Designing a minibinder against a DUF4240 domain-containing protein

Look first at a cysteine. It sits just after two glycines, on an exposed loop of our target, a DUF4240 domain-containing protein, in a site that also offers tyrosines and acidic side chains. Facing it is a 63-residue minibinder with two helices. Every structure and binding outcome here is a computational prediction, with nothing measured.

The target: MDTTDFWNLIDDARAQVTDPTDAEAVVERASALLAARPRGEIVAAQQLLWDLMAASYRAPLWAAAYTINGGCSDDGFDYFRGWLIAQGREVFERVVADPDTLAELPVIGAAAPEGLEMECERMLGIAWDAHLAATGEELPGHSFTIDYPALDPEWDFDFDDAERVALRLPKLDALYA

The starting binder: SRFDFMSDDLYRFFRRNQRLYLKYIRNGYSYDGLTEEQREIVDIFEEHRELYLLFRYIMKYGR

Co-folded model of the target and the binder:
């Protein structure tokens, strides 16, 4: 299993659920599809998940998550990126490259007035859940590495400073003002 | 819900208005430059200050 195979798994799950913006429904379905794969592919999927988590570990995206969720801890940012992975490859790649484009998603426009948080902790356990379902055993220890990159120091400011965030993420600022 | 200690109405009020309150704090707890409506909003936050501080802690540092 490679990264393209992992995205095909997510996109297939999204095609099979009633509401593909519902990250919990997507991850439940994706984990079920993964559980039908050979055990070696189930184990490999956990590393591919963390590769996507590392690829999206970026300060501009954290500022966007902070704006949307009204605050964002280290764990909160992990859960936000779990939600983002569930939105599929096309949305993930566009948003990682330009986080302000989150403001253009209908699901974000609907969530903003209600103060809904975008998060999916369950995505982080997708291979754990699949391995347990397929084998009755927990995912093997030490089967993956988490290697987050350094964050851009030009974004090292307090995201509670909405005026500084607005200069960099004007579409999200306007939506959450 | 990690915010079961507060009502849904108060949760939505905090989420919608906290950027104003944080600006008020950052400006030295000053009403300067606020409209009358904005001052009323800040006063509601001050009435719920300890509850907001808990909400804020969870938002910034919680799981």
């Amino acid at each position: 299993m490679d990264t393209t195979d992992f995205w095909n798994l997510i996109d297939d799950a999204r095609a099979q659920v009633t509401d593909p913006t519902d990250a919990e429904a997507v991850v439940e379905r994706a984990s079920a599809l993964l559980a039908a794969r050979p055990r070696g592919e189930i184990v490999a999927a956990q590393q591919l998940l963390w590769d996507l988590m590392a690829a999206s570990y970026r300060a501009p995206l954290w500022a966007a998550a902070y704006t949307i969720n009204g605050g964002c801890s280290d764990d909160g940012f992990d859960y936000f990126r779990g939600w983002l992975i569930a939105q599929g490859r096309e949305v993930f790649e566009r948003v990682v490259a330009d986080p302000d484009t989150l403001a253009e998603l209908p699901v974000i426009g609907a969530a903003a007035p209600e103060g809904l948080e975008m998060e999916c902790e369950r995505m982080l356990g997708i291979a754990w859940d699949a391995h347990l379902a397929a084998t009755g055993e927990e995912l093997p220890g030490h089967s993956f590495t988490i290697d987050y990159p350094a964050l851009d120091p030009e974004w090292d400011f307090d995201f509670d400073d909405a005026e500084r965030v607005a200069l960099r993420l004007p579409k999200l600022d306007a939506l959450y003002a | 819900s990690r915010f079961d200690f507060m009502s849904d109405d108060l949760y939505r009020f905090f989420r919608r208005n906290q950027r104003l309150y944080l600006k008020y704090i950052r400006n030295g707890y000053s009403y300067d430059g606020l409209t009358e409506e904005q001052r009323e909003i800040v006063d509601i936050f001050e009435e719920h200050r300890e509850l907001y501080l808990l909400f804020r802690y969870i938002m910034k540092y919680g799981r």

At the outset, the binder's first helix reaches the target's loops around Gly115 and Asp160, while its second helix and tail meet the stretch from Tyr66 to Asp75. Each variant mutates the best binder so far, the incumbent, and is compared with it.

1. Gln18→Ser + Arg19→His makes predicted binding far weaker. In the first helix, Gln18 hydrogen-bonds to the backbone of the target's Gly70, while Arg19 touches Ala162, forms a salt bridge with Asp173 and hydrogen-bonds to the Tyr176 backbone. Both replacements are shorter and may fall short of those partners. The variant has no reliable placement, and we cannot yet separate the two mutations.

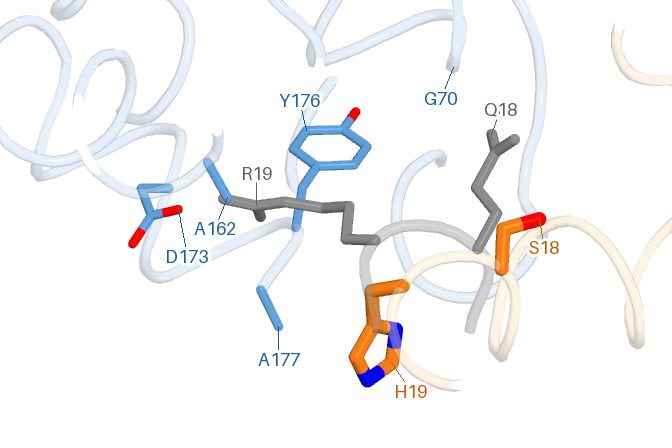
Gln18→Ser + Arg19→His near the target's Gly70, Asp173 and Tyr176, with old side chains gray, new ones orange and target residues blue. Dashes in these pictures mark polar contacts in a single prediction; the description keeps to bonds found in a majority of the models.

2. We assess Arg19→Ile next, and its computed binding is weaker than the incumbent's. Isoleucine offers neither a charge for the target's Asp173 nor a side-chain donor for the Tyr176 backbone. That plausibly explains why the complex becomes uncertain.

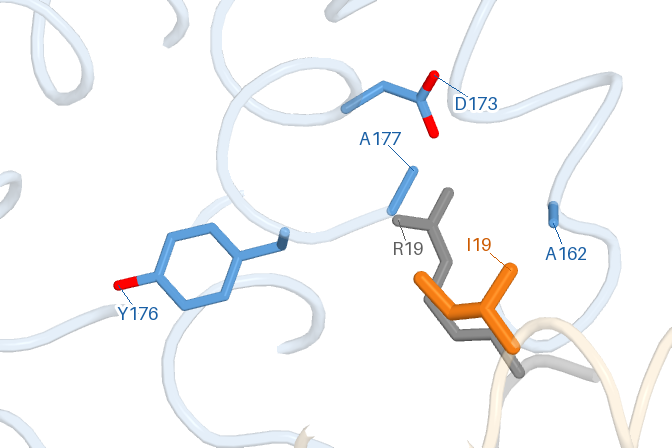
Arg19→Ile beside the target's Ala162, Asp173 and Tyr176.

3. For Arg15→Met + Tyr52→Phe, the predicted binding outlook is positive. In the first helix, Arg15 hydrogen-bonds to the backbones of the target's Ile68 and Gly115; methionine simply rests against Gly115. Nearby, the binder's Tyr11 switches its hydrogen bond from Gly115 to Glu117, and Arg16 gains a salt bridge with Glu114. Position 52, in the second helix, has no lasting target contact either way. A flexible nonpolar chain may suit the glycine surface, but the credit belongs to the pair, and both mutations are carried forward.

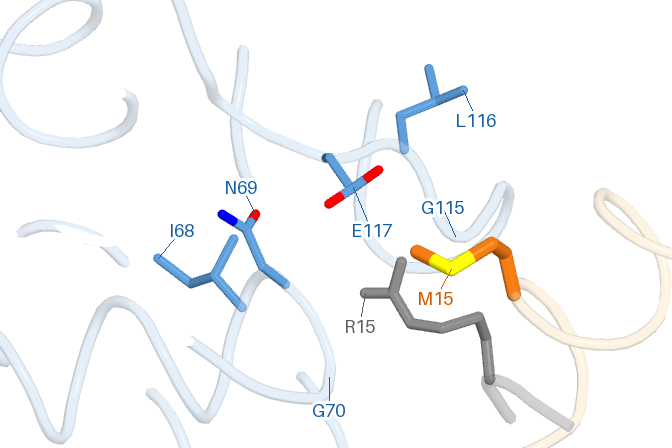
Arg15→Met near the target's Ile68, Asn69 and Gly115.

4. With Gln18→Lys, modelled association is strongly disfavored relative to the incumbent. Gln18 now only grazes the target's Gly70, yet lysine leaves the binder without a dependable position. So slight a contact hardly explains the result, though a charge may be costly to bury here.

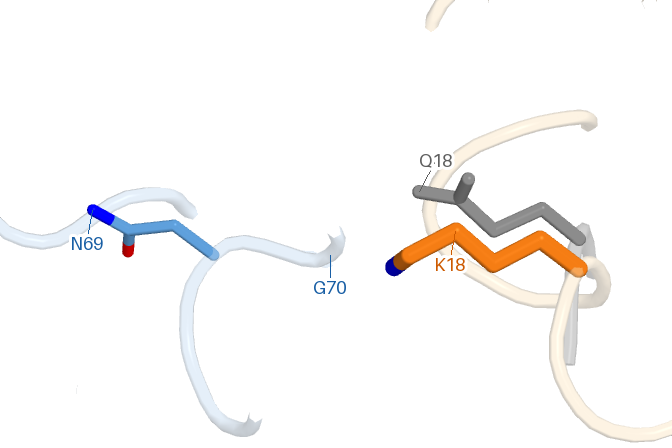
Gln18→Lys facing the target's Asn69 and Gly70.

5. Arg16→Glu is predicted to weaken binding greatly. This first-helix arginine lies against the target's Glu114 and forms a salt bridge with it. Reversing the charge presumably turns attraction into repulsion, and no convincing complex emerges.

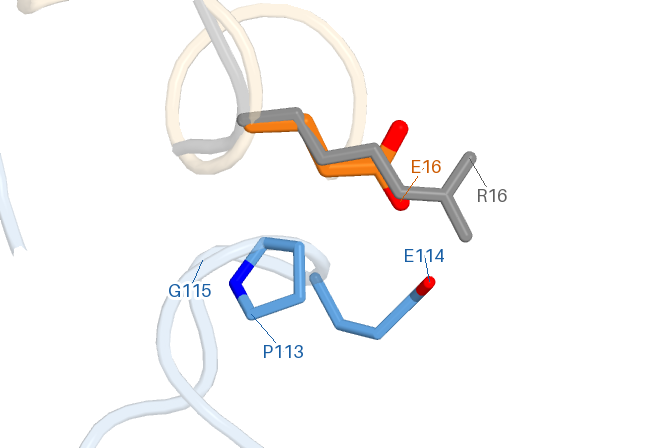
Arg16→Glu near the target's Pro113, Glu114 and Gly115, with the variant laid onto the earlier design's pose.

6. Now take Met15→Tyr, whose predicted binding falls below the incumbent's. Tyrosine keeps the contact with the target's Gly115, adds Asn69 and Tyr176, and hydrogen-bonds to the Ile68 backbone. But watch the binder's neighboring residues: Arg12 takes over the Glu114 salt bridge from Arg16, Tyr11 returns from Glu117 to Gly115, and Arg19 loses its hydrogen bond to Tyr176. The rigid ring may gain its contacts at their expense.

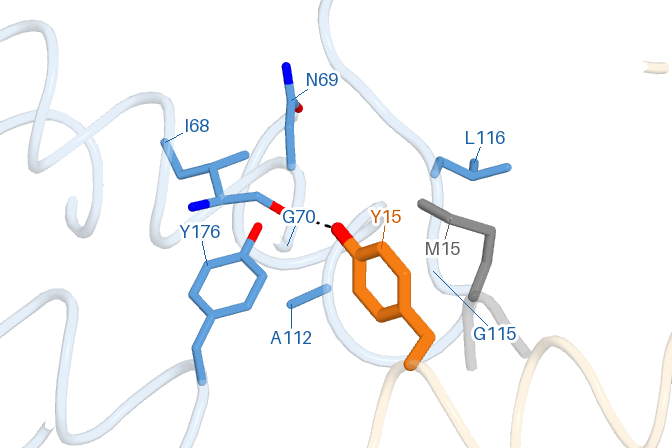
Met15→Tyr among the target's Ile68, Asn69, Gly115 and Tyr176.

7. The computed outlook for Met15→Thr is negative. Threonine still touches the target's Gly115 and adds a hydrogen bond to its backbone, so the contacts alone do not explain the decline. A short, branched side chain may fit less well than methionine, and it generally favors a helix less.

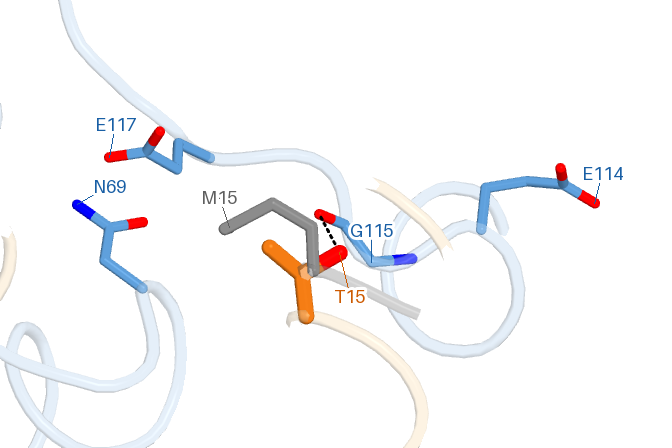
Met15→Thr near the target's Glu114, Gly115 and Glu117.

8. For the binder carrying Arg19→His, predicted association is much less favorable. The incumbent's arginine leans on the target's Tyr176 and hydrogen-bonds to its backbone; with histidine, we get no trustworthy arrangement. This mutation alone can therefore produce a drop like that of variant 1. Together with isoleucine, it suggests a need for arginine's reach and charge.

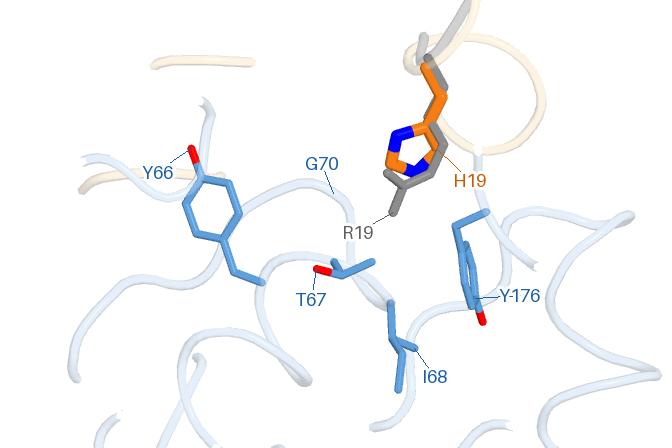
Arg19→His near the target's Thr67, Ile68 and Tyr176.

9. Met59→Ser makes computed binding far weaker. Late in the second helix, Met59 covers the target's Gly70 and makes a backbone-to-backbone hydrogen bond with Cys72, our opening cysteine. Serine could in principle keep that bond, but the binder's placement becomes doubtful. A long side chain over the loop may be what holds the backbones together.

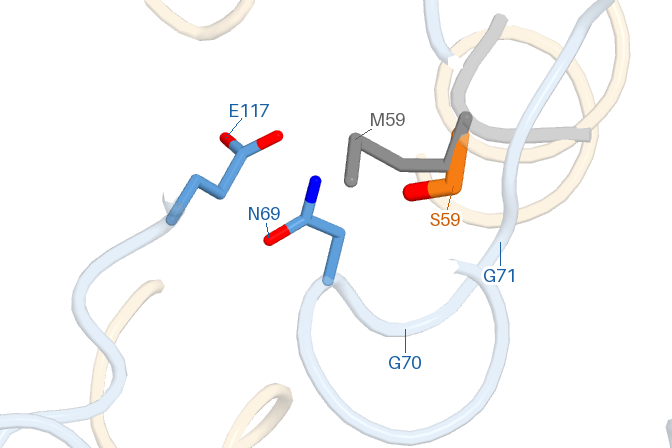
Met59→Ser beside the target's Asn69, Gly70 and Gly71.

10. We turn to Gln18→Trp, which is predicted to bind more strongly than the incumbent. Where glutamine only brushes the target's Gly70, tryptophan lies against Tyr66, Gly70 and Asp160. The binder's Met15 also reaches Asn69 and Leu22 meets Asp160, although Arg16 loses its salt bridge. Glycine leaves the backbone exposed, and a broad, uncharged ring probably covers it better than glutamine or lysine can. Trp18 stays.

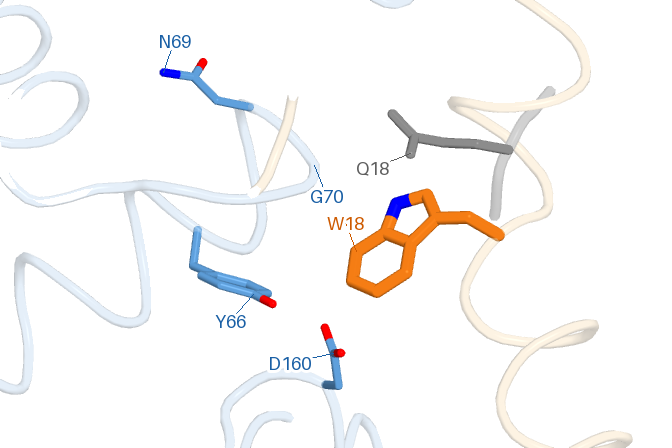
Gln18→Trp with the target's Tyr66, Gly70 and Asp160.

11. For Lys60→Glu, the predicted outlook is sharply negative. Lys60, on the second helix, forms a salt bridge with the target's Asp160. Glutamate would put like charges together, a likely reason that no well-defined complex is found.

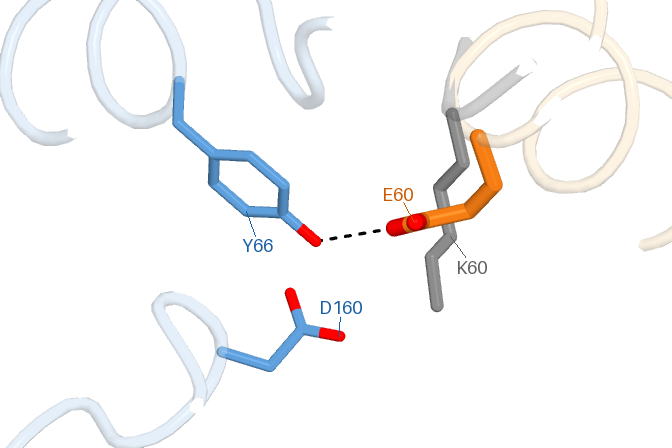
Lys60→Glu near the target's Tyr66 and Asp160.

12. With Met59→Lys, modelled association is favored over the incumbent. Methionine touches the target's Gly70 and Glu117. Lysine runs along Asn69, Gly70 and Gly71, hydrogen-bonds to the Asn69 backbone, and extends the backbone pairing from Cys72 to Ser73. Elsewhere, the binder's Arg2 and Arg19 gain salt bridges with Glu119 and Asp173, while Trp18 leaves Asp160. Lysine seems to retain the length that serine lacks while adding a useful polar tip, and it joins the incumbent.

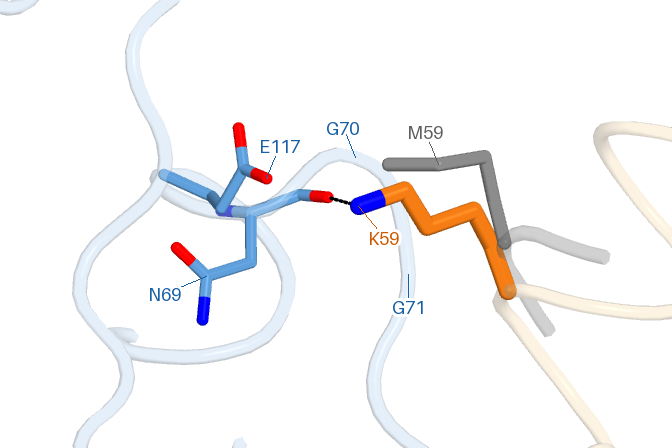
Met59→Lys along the target's Asn69, Gly70 and Gly71, with Glu117 nearby.

13. Arg2→Asn leaves predicted binding about the same. In the binder's opening loop, the salt bridge with the target's Glu119 disappears, and asparagine finds no steady partner. Meanwhile the binder's Arg12 gains a hydrogen bond to the Glu114 backbone. An exposed ion pair on a flexible end may be worth little. The incumbent keeps Arg2.

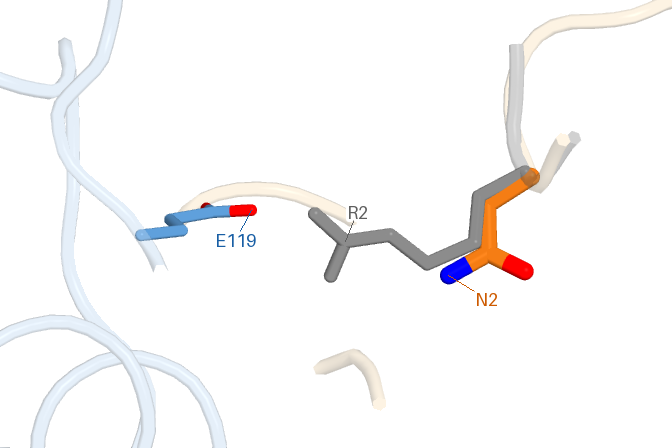
Arg2→Asn with the target's Glu119.

14. Next comes Arg26→Lys, and its computed binding is weaker than the incumbent's. From the first helix, arginine forms a salt bridge with the target's Asp158 while resting on Asp160. Lysine pairs with Asp160 instead, and the binder's Arg19 loses its bridge to Asp173. The charge is unchanged, so arginine's longer reach and broader tip probably matter along this acidic loop.

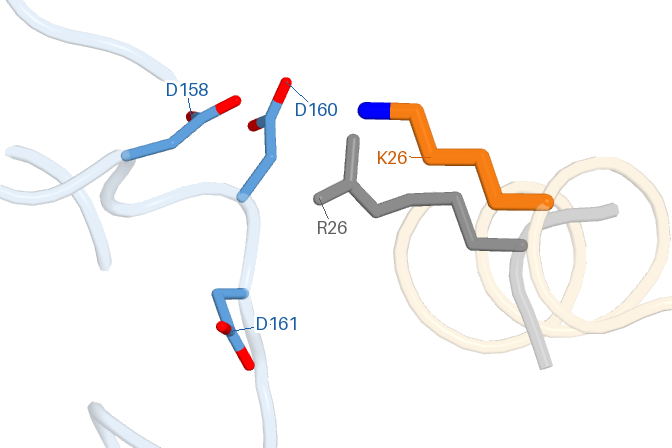
Arg26→Lys beside the target's Asp158, Asp160 and Asp161.

15. The predicted outlook for Arg63→Leu is roughly neutral. The binder's last residue gives up its contact with the target's Asp75 and its salt bridge with Glu121, and leucine settles on nothing. The binder's Arg2 also loses Glu119, and Gly62 its hydrogen bond to Ser73. These peripheral contacts appear dispensable, but with no gain, Arg63 remains.

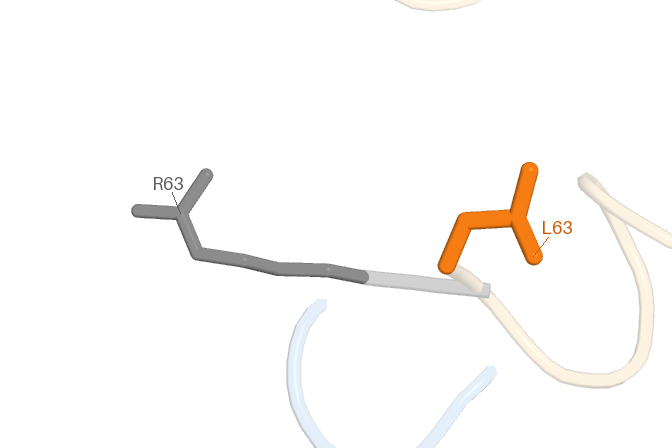
Arg63→Leu with the old binder laid onto the new pose and no target residue close enough to be drawn.

16. For Lys59→Asn + Arg63→His, association is predicted to be far less favorable. Asparagine touches and hydrogen-bonds to the target's Gly70 and keeps the Cys72 pairing, but loses Asn69, Gly71 and Ser73. Histidine trades Asp75 and Glu121 for contact with Tyr79. The earlier serine and leucine results make the shortening at 59 the likelier cause, though neither mutation is tested alone.

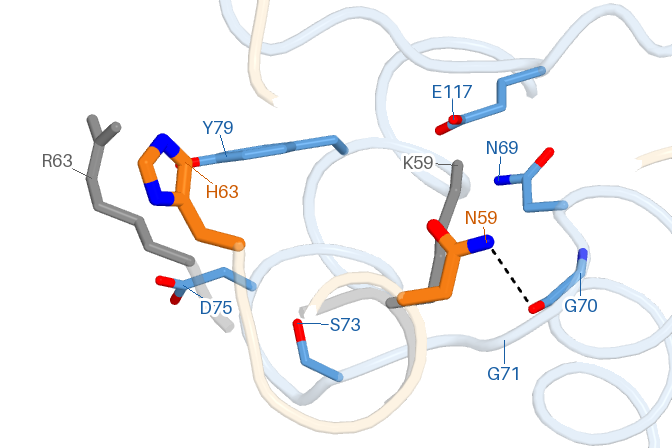
Lys59→Asn + Arg63→His near the target's Asn69, Gly70, Gly71, Asp75 and Tyr79.

17. Gly62→Met makes predicted binding stronger. This tail residue hydrogen-bonds through its backbone to the target's Ser73 both before and after, and the new side chain adds no steady contact. Elsewhere, the binder's Arg26 exchanges its Asp158 salt bridge for a hydrogen bond to the Asp160 backbone, Arg2 loses Glu119, and Arg19 lifts off Tyr176. These contacts do not explain the gain; perhaps replacing glycine makes the tail less floppy. Met62 is kept.

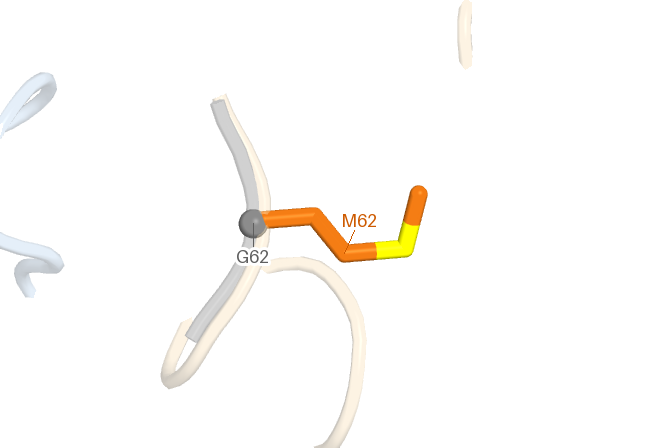
Gly62→Met, with no target residue close enough to be drawn.

That last variant is the best overall. It carries Arg15→Met + Gln18→Trp + Tyr52→Phe + Met59→Lys + Gly62→Met, has a confidently modelled interface, and is predicted to bind far better than the start.

The final binder: SRFDFMSDDLYRFFMRNWRLYLKYIRNGYSYDGLTEEQREIVDIFEEHRELFLLFRYIKKYMR

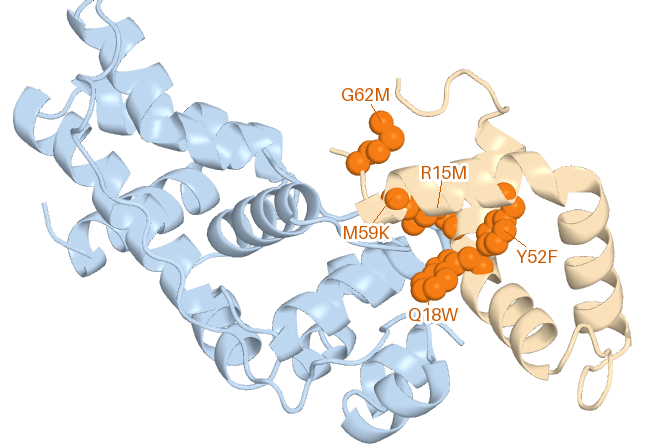
The whole final complex, with the target pale blue, the binder pale orange and side chains that differ from the start shown as orange spheres.

So what does this target want? The predictions favor covering the exposed backbone around its Gly70 and Gly115: flexible methionine at binder position 15, a broad tryptophan ring at 18, and a long lysine at 59. That lysine pairs its backbone with Cys72 and, in the final model, also forms a salt bridge with the target's Glu117. In the tail, methionine is favored over glycine at 62.

Around this center, the predictions favor positive side chains facing the target's acids: the binder's Arg16 by Glu114, Arg19 at Asp173, and Arg26 and Lys60 at Asp160. The binder's Tyr11 and Arg12 engage Glu117, and its Arg56 links Tyr66, Gly70 and Asp160, though none of these binder residues is varied. Positions 2 and 63 each tolerate an uncharged replacement.

The predictions argue against glutamate at 16 or 60, lysine at 18 or 26, histidine or isoleucine at 19, and a short side chain at 59. They also caution against choosing a residue merely for an extra hydrogen bond: tyrosine and threonine at 15 each add one, and both are expected to bind more weakly than methionine.